Client: The target is a cold shock domain-containing protein from a Chloroflexota bacterium: MLDSGRSQPGQGTPRKRSSAGDNFAKELATDVAQNGTIKRLVMDRGFGFLSGEDGKEYFFHRSSVEGSFEGLQEGQKVSFDVEASAPKGPRASRVRVA

The starting antibody Fv, with heavy (HC) and light (LC) chains each numbered sequentially, is: VH: QVQLQESGPGLVKPSETLSLTCTVSGFSVSSYSFHWVRQAPGKGLEWLGVIYEDGSTNYNTPFTSRLTISVDTSKNQFSLKLSSVTAADTAVYYCARDGTFELAHWGQGTLVTVSS VL: EIVLTQSPDFQSVTPKEKVTITCRASQSVEGGLHWYQQKPDQSPKLLIKHAFLLESGIPSRFSGSGSGTDFTLTINSLEAEDAATYYCQQSNDDIWTFGQGTKLEIK

Computed backbone of the complex, before any changes:
């Protein structure tokens, strides 16, 4: 049987860890959806950077990609939400091919 | 090109408020998060706090009661006020722009001495 | 608070040698660890971001590695201009912290 027992397929669910403190920060923020373009992919480490419509760069982890992270290409159009959970900053969630 | 420049008095008396301004050029102050970092003479770097794009702030724990960071979009500036200063607050103060959770753009720093 | 402990505090090195500086975090910072160089009377200069990504304009003799709690900055062939103090910094938490610094001097 070929490697069907490897890591679970990506469900598109963000890899978040919550604690009581994290929940307090989340209650004050909301995700903001926008379009963007993949700027850099670090395939062997499972993260990347994208540029939003505002011209700003956002960090994202493979766990924040809906669908296949390995299928993304630099220059590709995507849509994403600005991650609202702590720590606050330019982090993308729900990254998906547009 | 991104530039940040600290300005303010170089000498502040104990118990008074230290007030600094960072003037930003090359982009709008409302488009990024900005940080203050200080360095006491001969010591390491100390993170003070951040003002985010939405105007909210987060301060390092020892400074929560004394520190205020604010933004003035009409002047393209953000500022620091540190109340009730002592000699321990003598340092070079840096402003810096957040990128993607790191600081690639720094001002040149300004020395503030707290002395009677 | 996440404490970053650098090692060594000070190192005197000869040009062309390989230099390693370590940064240990008191709890996992995942990949949110960055390295800065600071020369006397200058602002800190970002060298490496996100553990191992070389900042634009930084010589390739600098590299970074690590994840979680243990991180290393490497200078593969030291040049005289690399005499400086080096700081690690974490941004995995809402409260950012710096390591205490590592001073490199050239013999």
């Amino acid at each position: 049987m070929l490697d069907s027992g490897r890591s679970q397929p990506g469900q598109g669910t963000p890899r978040k860890r919550s604690s009581a403190g994290d929940n307090f920060a989340k209650e004050l923020a909301t995700d903001v959806a926008q379009n963007g373009t993949i700027k850099r992919l670090v395939m062997d480490r499972g993260f990347g950077f994208l540029s939003g419509e505002d011209g700003k760069e956002y960090f994202f982890h493979r766990s924040s990609v809906e669908g296949s992270f390995e299928g993304l290409q630099e220059g590709q159009k995507v849509s994403f939400d600005v991650e609202a959970s702590a720590p606050k900053g330019p982090r993308a969630s729900r990254v998906r091919v547009a | 090109q991104v530039q940040l420049q600290e300005s303010g008095p170089g000498l502040v008396k104990p118990s008074e408020t230290l007030s600094l301004t960072c003037t930003v050029s090359g982009f709008s102050v409302s488009s990024y998060s900005f940080h203050w970092v200080r360095q006491a003479p001969g010591k390491g770097l100390e993170w003070l706090g951040v003002i985010y794009e939405d105007g909210s702030t987060n301060y390092n724990t020892p400074f929560t009661s004394r520190l205020t960071i604010s933004v003035d979009t009409s002047k393209n500036q953000f500022s620091l006020k540190l109340s009730s200063v002592t000699a321990a607050d003598t340092a070079v103060y840096y402003c810096a722009r957040d990128g993607t959770f790191e600081l690639a753009h720094w001002g040149q720093g300004t020395l503030v001495t707290v002395s009677s | 608070e996440i404490v970053l402990t650098q090692s060594p505090d000070f190192q005197s090195v000869t040009p062309k040698e390989k230099v390693t500086i370590t940064c240990r975090a008191s709890q996992s910072v995942e990949g949110g660890l960055h390295w800065y160089q600071q020369k006397p009377d200058q602002s800190p200069k970002l060298l490496i971001k996100h553990a191992f990504l070389l900042e634009s304009g930084i010589p390739s003799r600098f590299s970074g590695s690590g994840s979680g709690t243990d991180f290393t900055l490497t200078i593969n062939s030291l040049e005289a201009e690399d005499a400086a103090t080096y700081y690690c910094q974490q941004s995995n938490d809402d409260i950012w912290t710096f390591g205490q610094g590592t001073k490199l001097e050239i013999k």

How does it sit?

Consultant: All structures and binding outcomes here are computer predictions, not measurements. Target Lys56 meets HC Ser31, Tyr32 and Glu53, while target Lys88 meets HC Tyr52, Asp54 and Ser56. HC Phe101 lies along the target's Lys88–Arg91 loop, and HC Thr100 rests on its strands. LC His50, Phe52 and Leu53 cover an aromatic patch of target Phe47, Phe49 and Phe59.

Client: Is HC Tyr32→Gln good or bad for binding?

Consultant: Very bad, by prediction. The tyrosine lies against target Lys56; with glutamine, no reliable pose emerges.

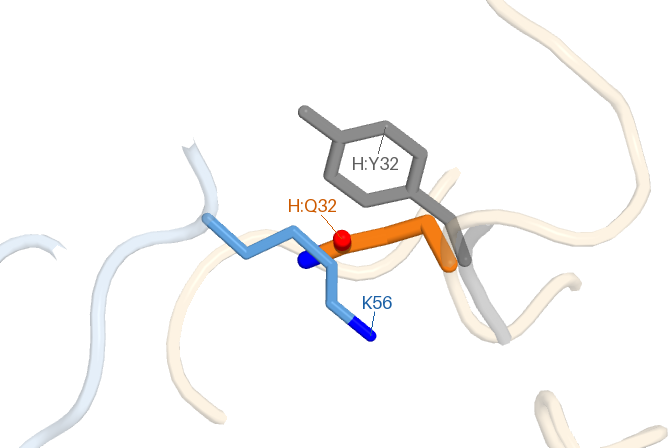
HC Tyr32→Gln, with the old side chain gray, the new one orange and target Lys56 blue. Each close-up shows one of several predicted models, with close polar atoms joined by dashes; the description keeps to bonds found in a majority of the models.

Client: Does HC Tyr32→Val increase binding, decrease it or leave it unchanged?

Consultant: Predicted binding decreases sharply, again without a dependable pose. Hydrophobicity alone seems insufficient to replace a broad ring against target Lys56.

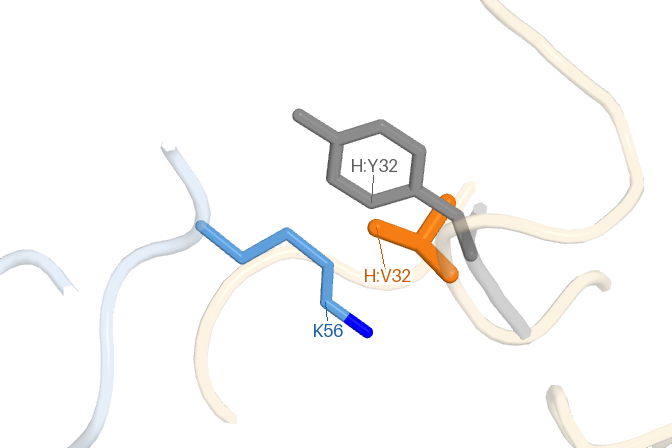
HC Tyr32→Val beside target Lys56.

Client: How is binding affected by LC Phe52→Ile?

Consultant: Positively, in the prediction, so this becomes the working design. Phenylalanine touches target Val42, Arg45 and Phe47; isoleucine keeps only Arg45, and the pose shifts. The smaller side chain may let its neighbours settle better.

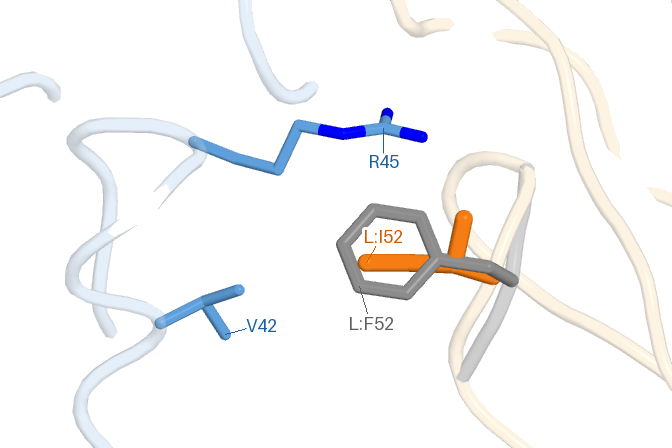
LC Phe52→Ile with target Val42 and Arg45.

Client: Compared with the working design, does LC Gly32→Lys improve binding?

Consultant: No, modelled binding declines steeply. The pose moves, but neither residue makes a lasting target contact, so the contacts leave the loss unexplained.

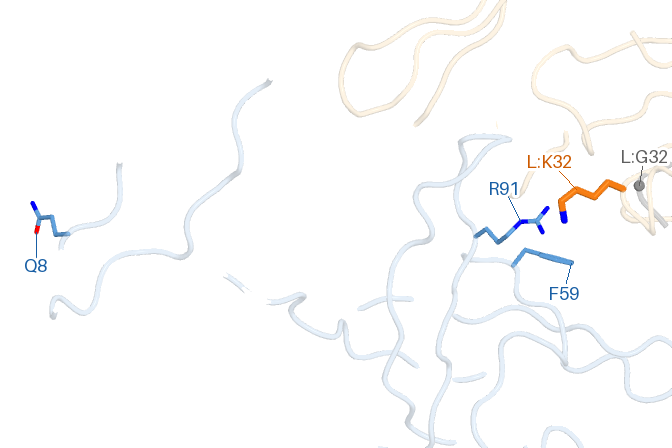
LC Gly32→Lys with target Gln8, Phe59 and Arg91.

Client: Good or bad for binding: HC Phe101→Val?

Consultant: Predicted to be very bad. The ring spans target Lys88, Gly89, Pro90 and Arg91, and the valine variant cannot be placed with confidence. Valine is probably too short to cover that loop.

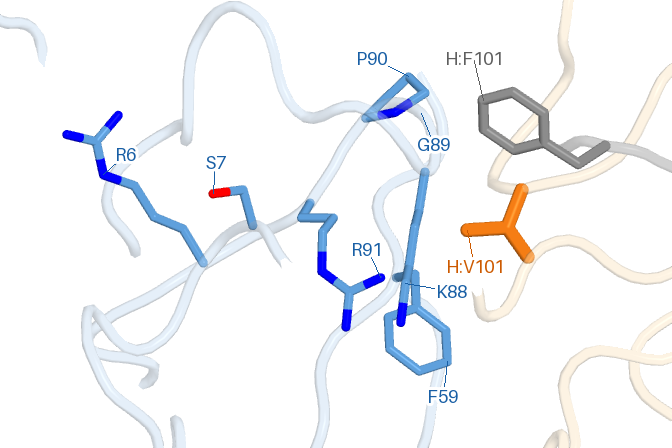
HC Phe101→Val with target Phe59 and the Lys88–Arg91 loop.

Client: How would you classify the effect of LC Gly32→Ala?

Consultant: Computed binding is essentially unchanged, and glycine stays. The pose shifts, but alanine, like glycine, finds no steady partner on the target.

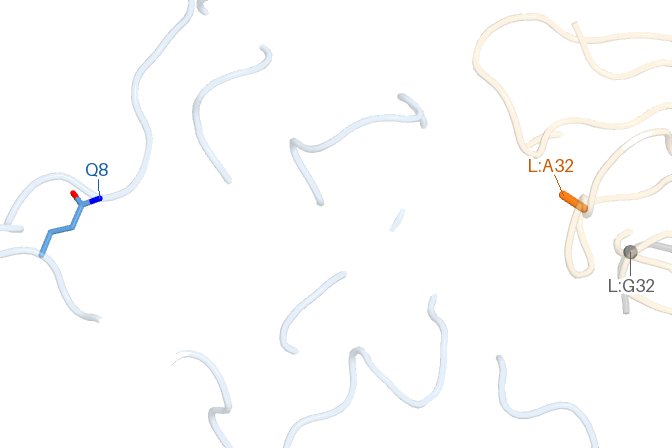
LC Gly32→Ala with target Gln8.

Client: What does HC Tyr52→His/HC Thr100→Tyr/LC Gly31→Leu do to binding?

Consultant: It lowers predicted binding greatly, and the antibody sits differently. HC residue 52 leaves target Lys88 and only grazes Ser7. HC residue 100 trades target Phe49, Glu57 and Tyr58 for Phe59, Lys88 and Gly89, hydrogen-bonding to the Gly89 backbone. LC residue 31, previously unengaged, reaches target Arg40 and Val42. The new contacts apparently fail to make up for the old arrangement, though no single change can be blamed.

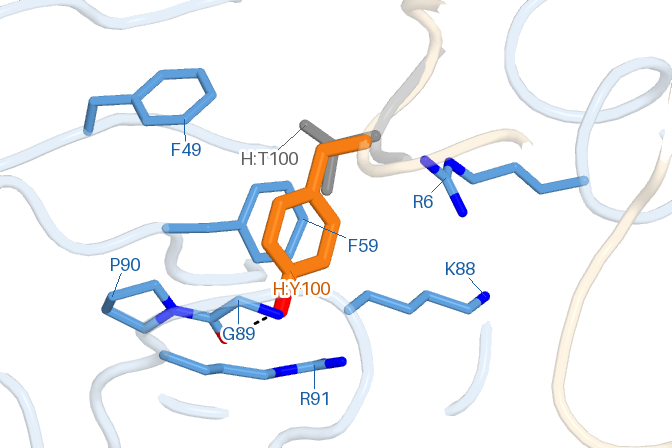
HC Thr100→Tyr with target Phe49, Phe59 and the Lys88–Arg91 loop.

Client: Does LC Leu53→Pro bind better than the working design?

Consultant: No, it is expected to bind worse. Leucine covers target Arg40, Val42, Phe47 and Phe49; proline retains only Val42 and Phe47. LC Lys49 picks up target Phe49 in the shifted pose, but proline's short reach and constrained backbone probably cost more.

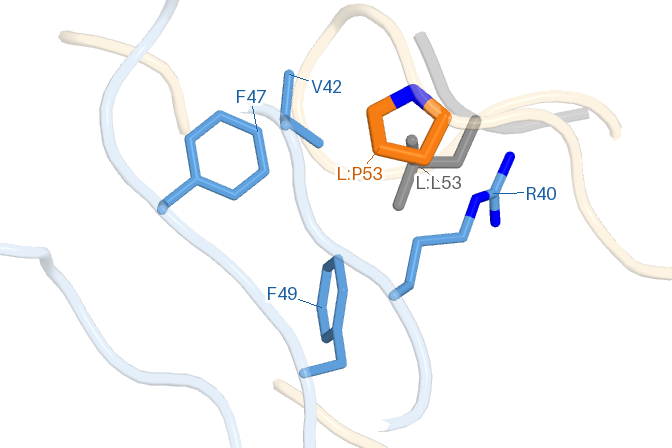
LC Leu53→Pro with target Arg40, Val42, Phe47 and Phe49.

Client: Is LC His50→Phe good or bad?

Consultant: Neither, by prediction, so histidine stays. Both rings contact target Phe47, Phe49 and Phe59, suggesting that either suits the patch. As the pose adjusts, HC Thr100 swaps packing against target Glu57 for a hydrogen bond to it and also reaches Phe59.

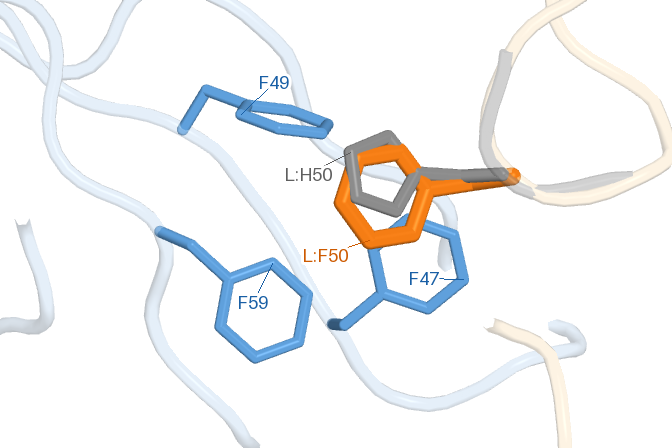
LC His50→Phe with target Phe47, Phe49 and Phe59.

Client: With HC Tyr32→Asp, is binding increased, decreased or unchanged?

Consultant: Greatly decreased in the prediction, with no trustworthy pose. Aspartate could in principle pair with target Lys56, yet it fares like glutamine and valine. That points to the tyrosine's packing as what matters.

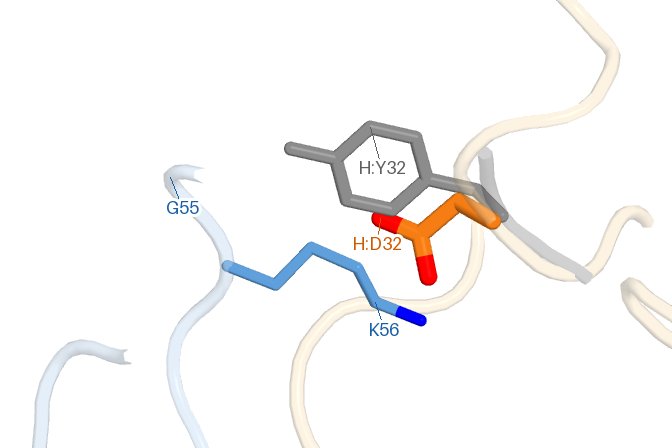
HC Tyr32→Asp with target Gly55 and Lys56.

Client: How does binding respond to LC Gly32→Phe?

Consultant: Positively, as modelled, and the change is kept. Where glycine has no stable contact, the ring meets target Phe59 and Arg91. The pose shifts, and HC Glu53 gains packing against target Lys56. An aromatic face plausibly offers a fit that alanine and lysine cannot.

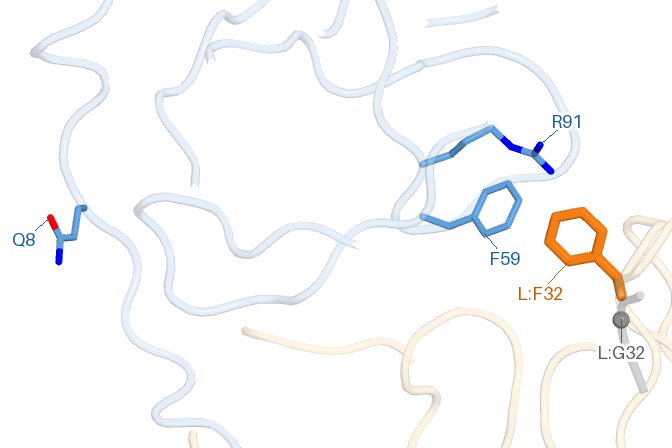
LC Gly32→Phe with target Gln8, Phe59 and Arg91.

Client: Does HC Phe34→Trp/HC Gly99→Glu/LC Gly31→Asp improve on the working design?

Consultant: Yes, predicted binding improves, and all three carry forward. Unlike the glycine it replaces, LC Asp31 forms a salt bridge with target Arg45 and touches Phe47. Before and after, HC residue 34 has no steady target contact and HC residue 99 merely brushes target Pro90. Elsewhere, HC Glu53 stops packing against target Lys56, LC Phe32 leaves target Arg91, and LC Asp94 loses its hydrogen bond to the target Lys88 backbone. The new salt bridge is a plausible contributor, but this trial does not isolate it.

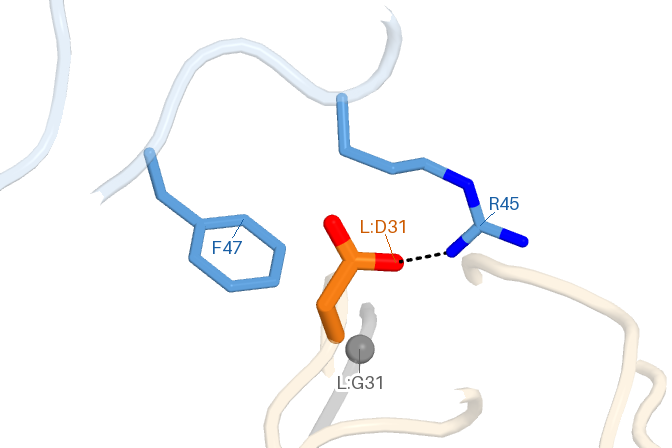
LC Gly31→Asp with target Arg45 and Phe47.

Client: Good or bad: LC Asp31→Ile?

Consultant: Bad for computed binding, so aspartate stays. Isoleucine touches target Phe47 and Phe59 but gives up the Arg45 salt bridge, while HC Phe101 and LC His50 both lose target Phe59. Charge pairing seems more useful here than extra hydrophobic surface.

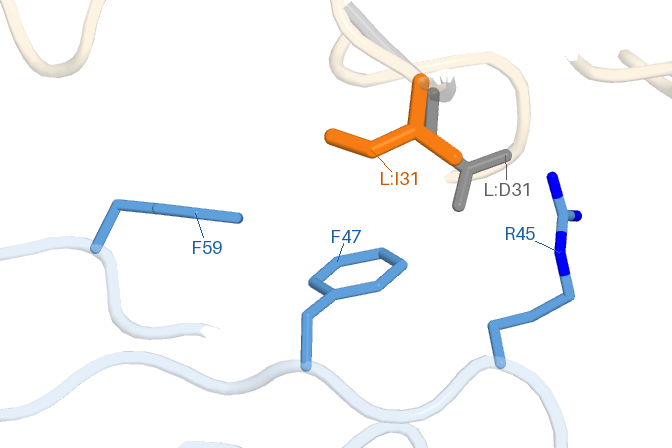
LC Asp31→Ile with target Arg45, Phe47 and Phe59.

Client: How would you classify HC Tyr52→Lys/HC Glu99→Ala/HC Phe101→Gln?

Consultant: As a large predicted decrease. HC residue 52 exchanges packing against target Lys88 for a hydrogen bond to the Pro87 backbone, and HC residue 99 loses its faint touch on target Pro90. HC Gln101 keeps target Lys88 and hydrogen-bonds to Arg91, but drops Phe59, Gly89 and Pro90. In the shifted pose, target Lys88 loses its bonds to HC Asp54 and Ser56 and gains one to LC Asn92. Losing the rings may be responsible, though the changes cannot be separated.

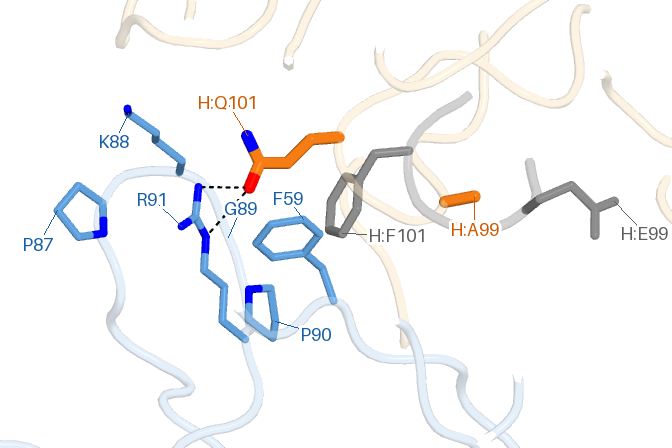
HC Phe101→Gln/HC Glu99→Ala with target Phe59 and Pro87–Arg91.

Client: How is binding affected by HC Ser31→Gln/HC Glu99→Ile/LC His50→Trp?

Consultant: Hardly at all, by prediction, so the working design stands. HC residue 31 loses its backbone hydrogen bond to target Lys56 and only skims that residue and target Asp54. HC Ile99 grazes target Glu57 as well as Pro90, and LC Trp50 covers the same patch as histidine. The pose shifts: HC Glu53 regains packing against target Lys56, HC Phe101 loses target Phe59, and LC Leu53 loses target Phe47. Gains and losses may cancel.

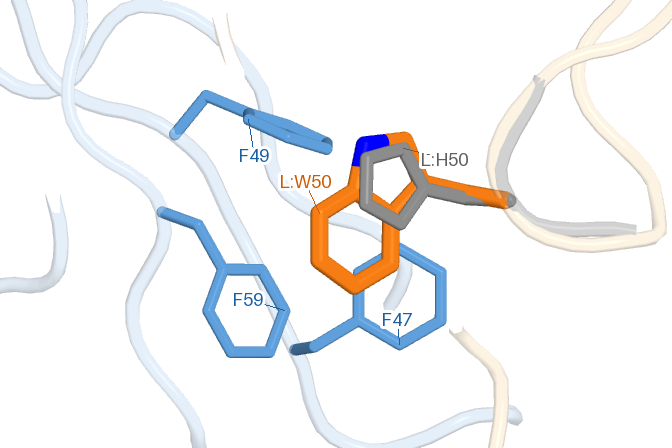
LC His50→Trp with target Phe47, Phe49 and Phe59.

Client: Which design ranks highest overall?

Consultant: The one with HC Phe34→Trp/HC Gly99→Glu/LC Gly31→Asp/LC Gly32→Phe/LC Phe52→Ile. Its interface is confidently modelled, and its predicted binding is far better than the starting design's. Its sequence is: VH: QVQLQESGPGLVKPSETLSLTCTVSGFSVSSYSWHWVRQAPGKGLEWLGVIYEDGSTNYNTPFTSRLTISVDTSKNQFSLKLSSVTAADTAVYYCARDETFELAHWGQGTLVTVSS VL: EIVLTQSPDFQSVTPKEKVTITCRASQSVEDFLHWYQQKPDQSPKLLIKHAILLESGIPSRFSGSGSGTDFTLTINSLEAEDAATYYCQQSNDDIWTFGQGTKLEIK

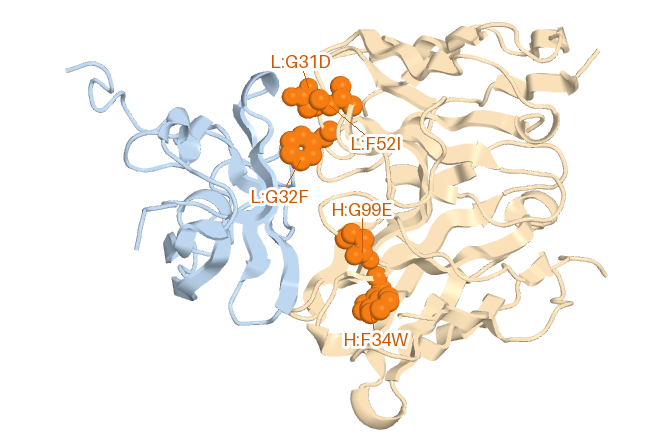
The final complex, with the target pale blue, the binder pale orange and side chains that differ from the start as orange spheres.

Client: What does this target want from a binder?

Consultant: The predictions favor aromatic rings at HC Tyr32, against target Lys56, and HC Phe101, along the Lys88–Arg91 loop. The best design also pairs those target lysines with HC Glu53 and Asp54, and retains HC Tyr52 and Thr100, although none of these is tested alone.

Around the target's aromatic patch, they favor a ring at LC 32, an acid at LC 31 facing target Arg45, isoleucine over phenylalanine at LC 52, and leucine at LC 53. LC 50 appears to tolerate different rings. They argue against smaller, non-aromatic residues at HC 32 or HC 101, lysine at LC 32, proline at LC 53, and trading the LC 31 salt bridge for hydrophobic contact.